# Replacements in a minibinder against a PadR-family regulator

The target was a bacterial transcription regulator PadR N-terminal domain-containing protein.

Target sequence: MTQLEMTILGIIWENPCHAYNIEKVIEEKGIRERLNIGFSTIYSTLKKLEKRGILESSYKPQKNLPGRRIYSITFKGRQLFSQEVKRALSQPQREASLFETGLSFGGILDKREIKEALSLYDSELSRMIQQKVKELTSINNPSAIERALLSRPLSLWQAERKWIRELLALL

Starting binder sequence: SSSMGRMKDELLQMIANLLESGYVAPEKLAKLEKFLIGAYKNGDDDMMESVDDELQDLQDEVDEAEEAAAN

Computed backbone of the complex, before any changes:
């Protein structure tokens, strides 16, 4: 199950909805850019999920108006989604990063160039950390999950900045 | 809202593409365009939902027709 498929099922899980509602949520939350997907990809994904029996839709005609189509998650879809959520929360993923790829070829640069690049990386992390701290301190009464989603990037960026500074000290 | 404006622009592009395909009656697309423009002007999310649903169904029909013609 892809991240886009999980996102679509998560949106529909709470309430059956139209494709337009899913597109609107994805656009408003910046999910399209984060997943690097085009506008039409959501519709093709809805069709695939329906063909697999994970989603179903019902059509309601309207007099002299365009008809309505509502998507809902099936029993099979609910079981698969629950399994995928549990797997995502229990299985750490190894993902290649641009930084790790760049570092693996860092030998093409001299030590001064590497130190300059890593110092800029540190400065950017520090700015991102400061911005995230402001977001965490400005939110009103977040749920435990909402707090976890906001605090996770902060914790990871702080750990990465510590590691970058240790690397700089060795060079 | 800016998200409704972006959705409107994407749906207008879909109407233009469906018209260019030649598989959908121009009168049907003109009617859907009128509904779309009115929905945007009035902030009518329910009509936006219905226009989008109909356009997606039409796009599916065109895709199926084009696949059949290619095979």
């Amino acid at each position: 199950m892809t991240q886009l498929e999980m996102t679509i099922l998560g949106i529909i899980w709470e309430n059956p909805c139209h494709a337009y509602n899913i597109e609107k949520v994805i656009e408003e939350k910046g999910i399209r850019e984060r997943l690097n997907i085009g506008f039409s990809t959501i519709y093709s994904t809805l069709k695939k999920l329906e063909k697999r029996g994970i989603l179903e839709s019902s059509y309601k005609p309207q007099k002299n108006l365009p008809g309505r189509r509502i998507y809902s998650i099936t029993f099979k879809g609910r079981q698969l989604f629950s399994q995928e959520v549990k797997r995502a929360l229990s299985q750490p993923q190894r993902e290649a990063s641009l930084f790790e790829t760049g570092l693996s070829f860092g030998g093409i640069l001299d030590k001064r160039e590497i130190k300059e690049a890593l110092s800029l990386y540190d400065s950017e992390l520090s700015r991102m950390i400061q911005q995230k701290v402001k977001e965490l301190t400005s939110i009103n009464n977040p749920s435990a999950i909402e707090r976890a989603l906001l605090s996770r990037p902060l914790s990871l960026w702080q750990a990465e900045r510590k590691w970058i500074r240790e690397l700089l000290a060795l060079l | 809202s800016s998200s409704m404006g972006r959705m409107k622009d994407e749906l207008l592009q879909m109407i233009a593409n469906l018209l260019e395909s030649g598989y959908v009656a121009p009168e049907k697309l003109a009617k859907l365009e009128k509904f779309l423009i009115g929905a945007y002007k009035n902030g009518d999310d329910d009509m936006m939902e219905s226009v989008d649903d109909e356009l997606q169904d039409l796009q599916d029909e065109v895709d199926e027709a084009e696949e059949a013609a290619a095979n």

All structures and binding outcomes described here were predicted computationally, and none was measured.

## Trial 1: Asp53→Tyr

Consider Asp53→Tyr, which was predicted to worsen binding greatly relative to the starting design. In binder helix 3, Asp53 had hydrogen-bonded to target His18 and the backbone of target Arg69, while lying against Arg68 and Arg69. The tyrosine variant could not be placed reliably on the target, suggesting that a bulky, neutral ring suited this basic site poorly.

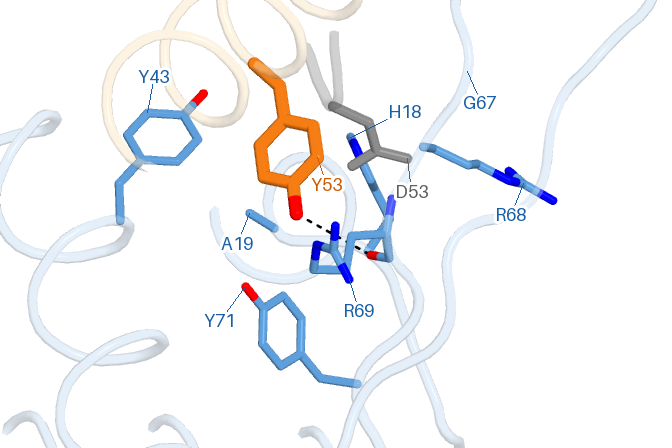
Asp53→Tyr, with the old side chain in gray, the new one in orange and target residues, including His18, Arg68 and Arg69, in blue. In every panel, a dashed line is a polar contact in that particular model; the description keeps to bonds found in a majority of the models.

## Trial 2: Glu54→Phe

For the modelled complex, Glu54→Phe was a strongly affinity-reducing change. Glu54, in binder helix 3, had formed a hydrogen bond to the backbone of Gly67 in a target loop. A phenylalanine side chain cannot make that bond, which may explain why no dependable binding mode emerged.

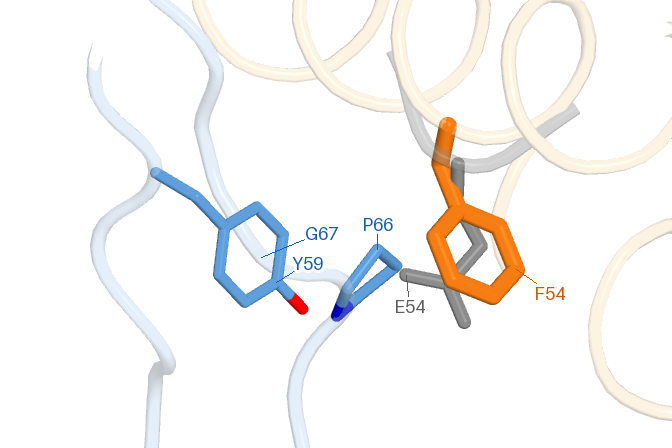
Glu54→Phe, superimposed on the earlier design's pose, beside target Tyr59, Pro66 and Gly67.

## Trial 3: Gln56→Asp

The computed verdict on Gln56→Asp was sharply reduced binding. Gln56, in binder helix 3, had rested against target Tyr43, whereas the variant's position on the target was uncertain. Aspartate is shorter and charged, and was probably a poor partner for the aromatic ring.

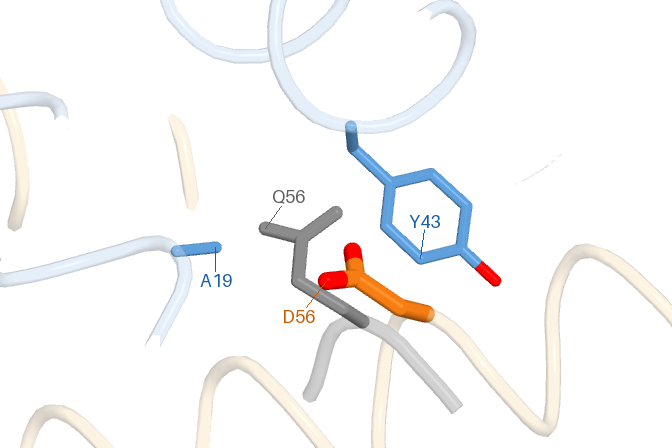
Gln56→Asp near target Ala19 and Tyr43.

## Trial 4: Gln56→Ala

Gln56→Ala was predicted to weaken binding severely, and it too gave no trustworthy complex. Because alanine carries no charge, the acidity of aspartate could not account for both results. The simpler inference was that binder position 56 needed enough length to reach target Tyr43.

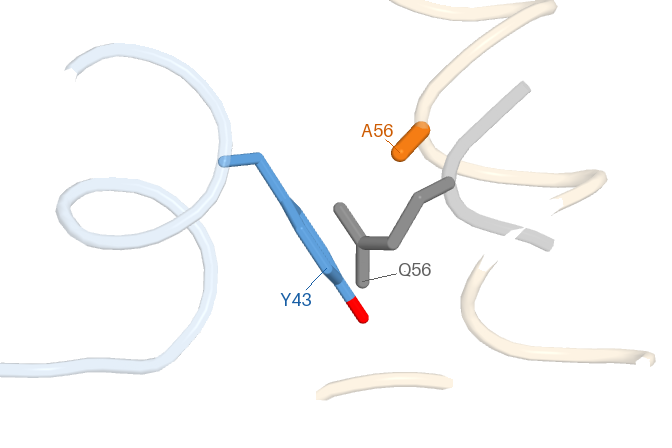
Gln56→Ala beside target Tyr43.

## Trial 5: Asp52→Trp

In the prediction, Asp52→Trp was an affinity-reducing replacement. Asp52, in binder helix 3, had nestled against target Tyr20 and Tyr43, hydrogen-bonding to the backbone of the former and to the latter's side chain. The variant's contacts could not be assigned with confidence. Despite the aromatic surroundings, the site appeared to prefer a small hydrogen-bond acceptor to another ring.

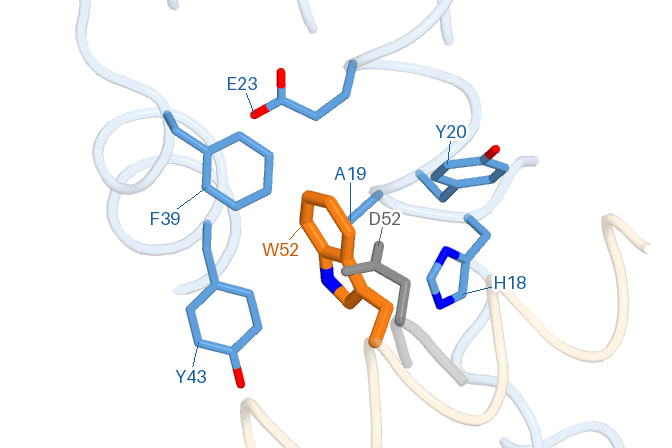
Asp52→Trp among target residues including Tyr20, Phe39 and Tyr43.

## Trial 6: Glu49→Asn

The predicted verdict on Glu49→Asn was much weaker binding. From binder helix 3, Glu49 had hydrogen-bonded to target His18 and Asn21, leaned on His18 and Tyr20, and formed a salt bridge with Arg68. No convincing bound arrangement was found with asparagine, which lacks the charge and was probably too short to span these partners.

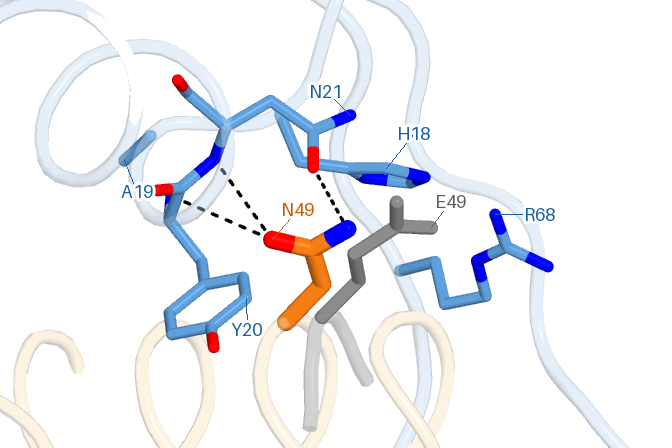
Glu49→Asn with target His18, Tyr20, Asn21 and Arg68.

## Trial 7: Asp57→Thr

Consider Asp57→Thr, which was predicted to improve binding. Asp57, in binder helix 3, had formed a salt bridge with Arg69 on a target strand, and threonine made a hydrogen bond to that arginine instead. Farther along the helix, binder Asp63 gained a salt bridge with target Lys47. A neutral polar group thus seemed sufficient at position 57, and the benefit may have come partly from the new ion pair. This variant replaced the starting design as the running best.

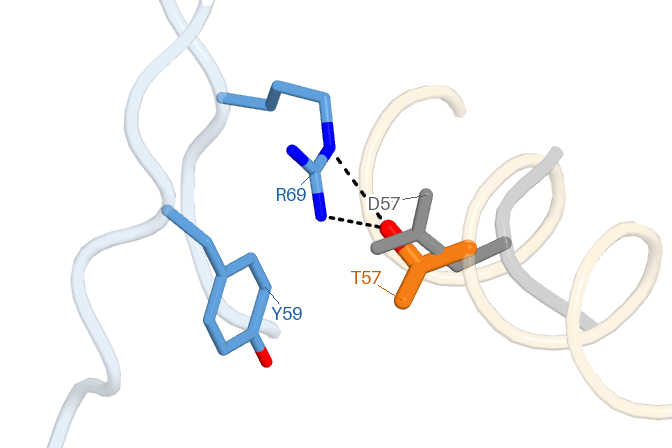
Asp57→Thr beside target Tyr59 and Arg69.

## Trial 8: Ser50→Asp

Relative to the running best, Ser50→Asp was modelled as a strongly affinity-reducing change. Ser50, in binder helix 3, had touched target Pro66 and hydrogen-bonded to target Arg68. Although an acid might seem a natural partner for arginine, the variant had no well-defined placement. The space beside the target loop may have been too tight for a larger, charged group.

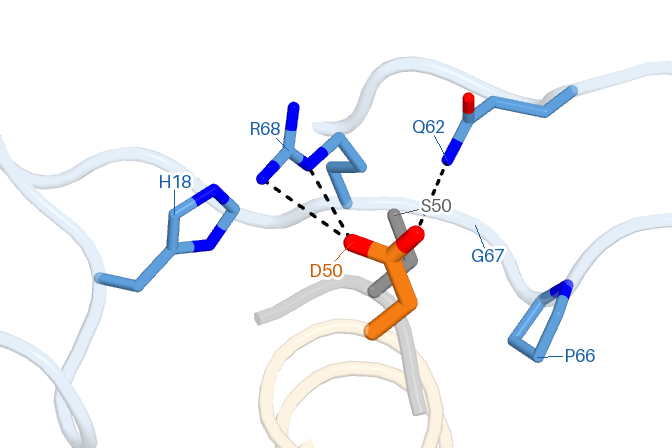
Ser50→Asp near target residues including Pro66, Gly67 and Arg68.

## Trial 9: Glu49→Gly

The verdict on Glu49→Gly was a large loss of predicted binding. In the running best, binder Glu49 had lain against target His18 and Tyr20, with a hydrogen bond to Asn21 and a salt bridge to Arg68. The variant yielded no reliable complex. Glycine offers no side chain for these contacts and may also have loosened helix 3.

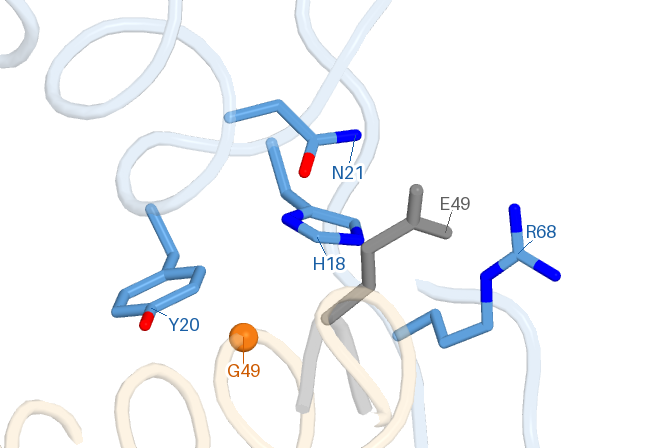
Glu49→Gly facing target His18, Tyr20, Asn21 and Arg68.

## Trial 10: Asp60→Ile

Asp60→Ile was computed to worsen binding greatly. Asp60, toward the end of binder helix 3, had sat against target Lys47 and formed a salt bridge with it. With isoleucine, the bound geometry was left in doubt. A branched hydrocarbon cannot pair with lysine's charge, so the ionic interaction was probably what mattered here.

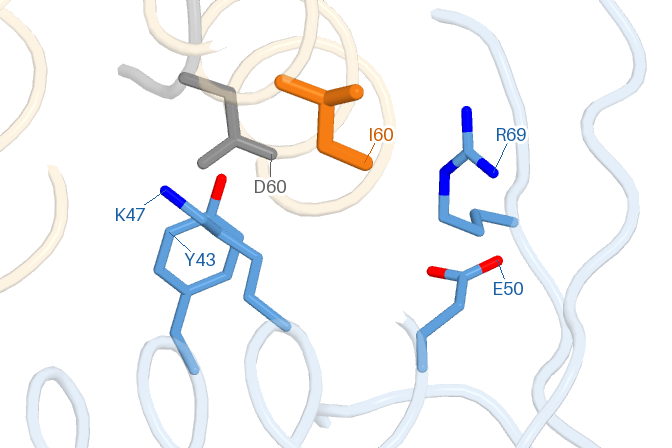
Asp60→Ile with target Tyr43, Lys47, Glu50 and Arg69.

## Trial 11: Ser3→Phe

For the binder in complex with the target, Ser3→Phe was predicted to be a strongly affinity-enhancing change. Ser3, in binder helix 1, had contacted only target Glu27. Phenylalanine kept that contact and extended across Tyr20, Glu23 and Lys24 of the same target helix. The gain plausibly came from covering the tyrosine ring and the hydrocarbon stems of the charged residues, which offer nonpolar surface despite their polar tips. Phe3 joined Thr57 in the running best.

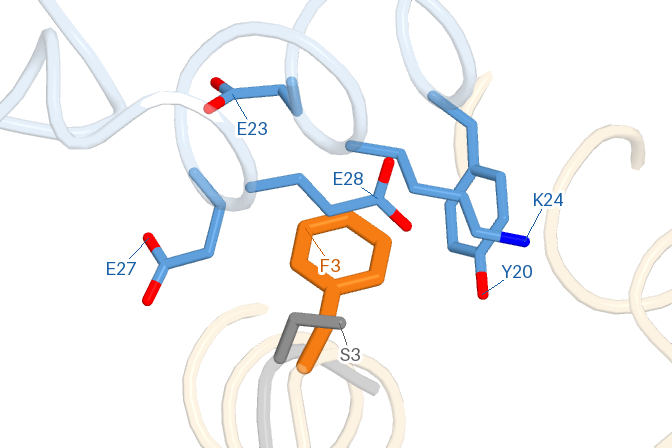
Ser3→Phe alongside target Tyr20, Glu23, Lys24 and Glu27.

## Trial 12: Asp45→Pro

The modelled verdict on Asp45→Pro was greatly reduced binding. In the running best, Asp45, early in binder helix 3, had contacted and hydrogen-bonded to target Tyr20 and formed a salt bridge with target Lys24. The proline variant could not be positioned with any certainty. Its ring supports neither polar interaction and may also have altered the local backbone.

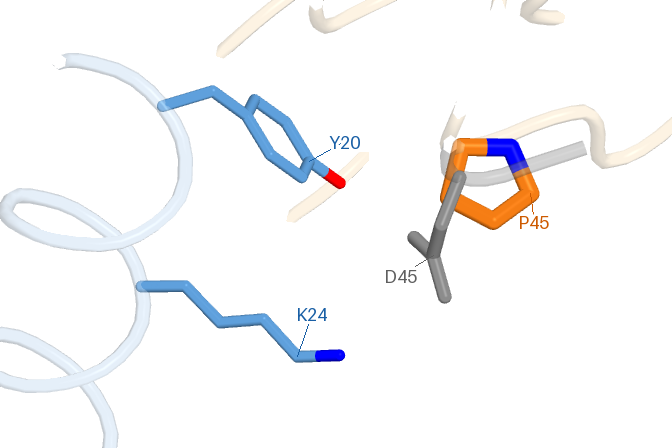
Asp45→Pro beside target Tyr20 and Lys24.

## Trial 13: Glu49→Gln

Consider Glu49→Gln, which was predicted to leave binding about the same. Like the binder's glutamate, glutamine rested on target His18 and Tyr20 and hydrogen-bonded to Asn21, while the salt bridge to target Arg68 became a hydrogen bond. Set beside the asparagine and glycine results, this suggested that reach and hydrogen bonding mattered more than negative charge. The running best kept Glu49.

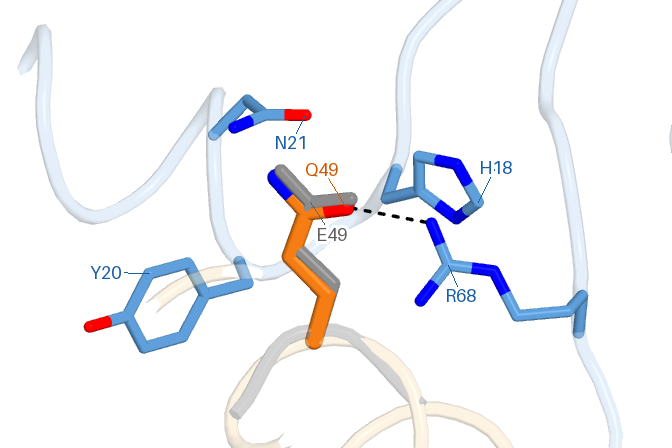
Glu49→Gln among target His18, Tyr20, Asn21 and Arg68.

## Trial 14: Glu49→Lys

In the computed complex, Glu49→Lys was an affinity-reducing change. Lysine still lay against target His18 and Tyr20, but it lost the hydrogen bond to Asn21 and put a positive charge near Arg68 in place of the salt bridge. Binder Asp46 also lost its backbone hydrogen bond to target Arg68, although binder Glu54 gained contact with target Tyr59. Length apparently preserved the packing, while repulsion and lost polar bonds probably caused the decline. The replacement was not carried forward.

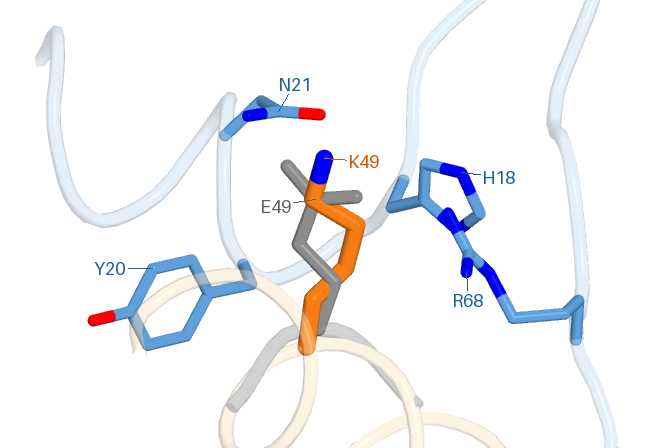
Glu49→Lys near target His18, Tyr20, Asn21 and Arg68.

## Trial 15: Glu10→Phe

The predicted verdict on Glu10→Phe was improved binding. Glu10, in binder helix 1, had touched only target Phe39, whereas phenylalanine also reached target Ser40 and Tyr43. An aromatic ring probably matched this largely aromatic patch better than a carboxylate did. Phe10 was carried into the running best alongside Phe3 and Thr57.

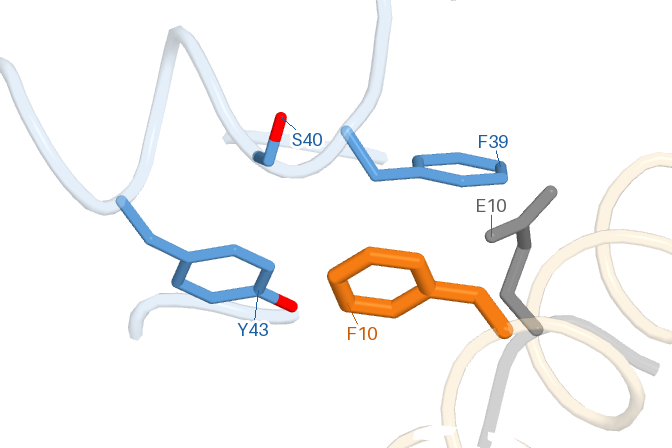
Glu10→Phe beside target Phe39, Ser40 and Tyr43.

## Trial 16: Asp53→His

Asp53→His was predicted to weaken binding severely. Binder Asp53 had fitted against target His18, Arg68 and Arg69, with hydrogen bonds to His18 and the Arg69 backbone. Histidine, like tyrosine earlier, gave no credible bound structure. Both rings can form hydrogen bonds, so the site seemed to depend on aspartate's compact shape, its charge or both.

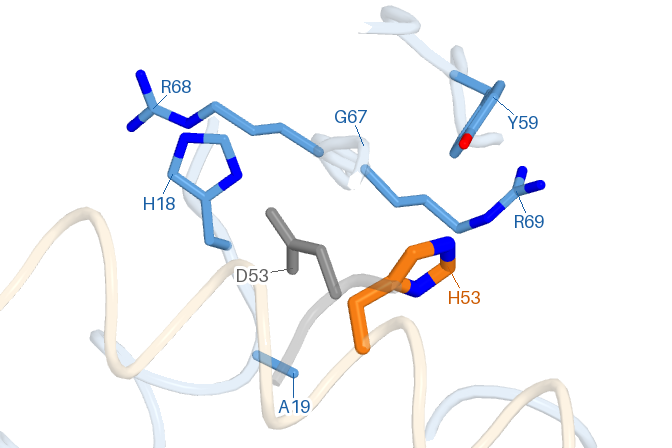
Asp53→His with target residues including His18, Arg68 and Arg69.

## The design with Ser3→Phe + Glu10→Phe + Asp57→Thr

The best design overall carried Ser3→Phe + Glu10→Phe + Asp57→Thr. It was predicted to bind far better than the starting design, and its interface was modelled with confidence.

Final binder sequence: SSFMGRMKDFLLQMIANLLESGYVAPEKLAKLEKFLIGAYKNGDDDMMESVDDELQTLQDEVDEAEEAAAN

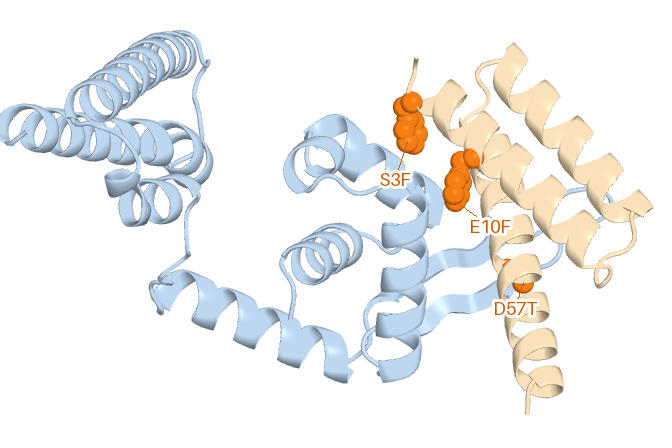
The whole final complex, with the target in pale blue, the binder in pale orange and the side chains that differ from the start as orange spheres.

## What the predictions favored

The predictions favored a mainly polar face on binder helix 3. Position 49 called for a long hydrogen-bonding side chain, glutamate or glutamine, to reach target Asn21 and Arg68. Aspartate was preferred at 52, against target Tyr20 and Tyr43, and at 53, against target His18 and Arg69. Binder Ser50 and Glu54 suited the target loop at Pro66 and Gly67, and binder Gln56 supplied the length to meet target Tyr43. Binder Asp45 and Asp60 paired with target Lys24 and Lys47, respectively. At 57, threonine outperformed aspartate beside target Arg69, and in the final complex it also touched target Tyr59. Most of these preferences rested on only one or two alternatives.

On binder helix 1, the predictions favored aromatic side chains, with Phe3 covering the target helix from Tyr20 to Glu27 and Phe10 covering target Phe39, Ser40 and Tyr43. Binder Met7 and Met48 added nonpolar contact at target Tyr20, as did binder Leu32, Phe35 and Met47 at target Pro66, although these positions were not varied.

The replacements to avoid, according to the predictions, were rings at binder positions 52, 53 and 54, shortened side chains at 49 and 56, a positive charge at 49, aspartate at 50, proline at 45 and isoleucine at 60. Added aromatic surface was favored where it extended the packing of helix 1 and disfavored where it displaced the hydrogen bonds of helix 3.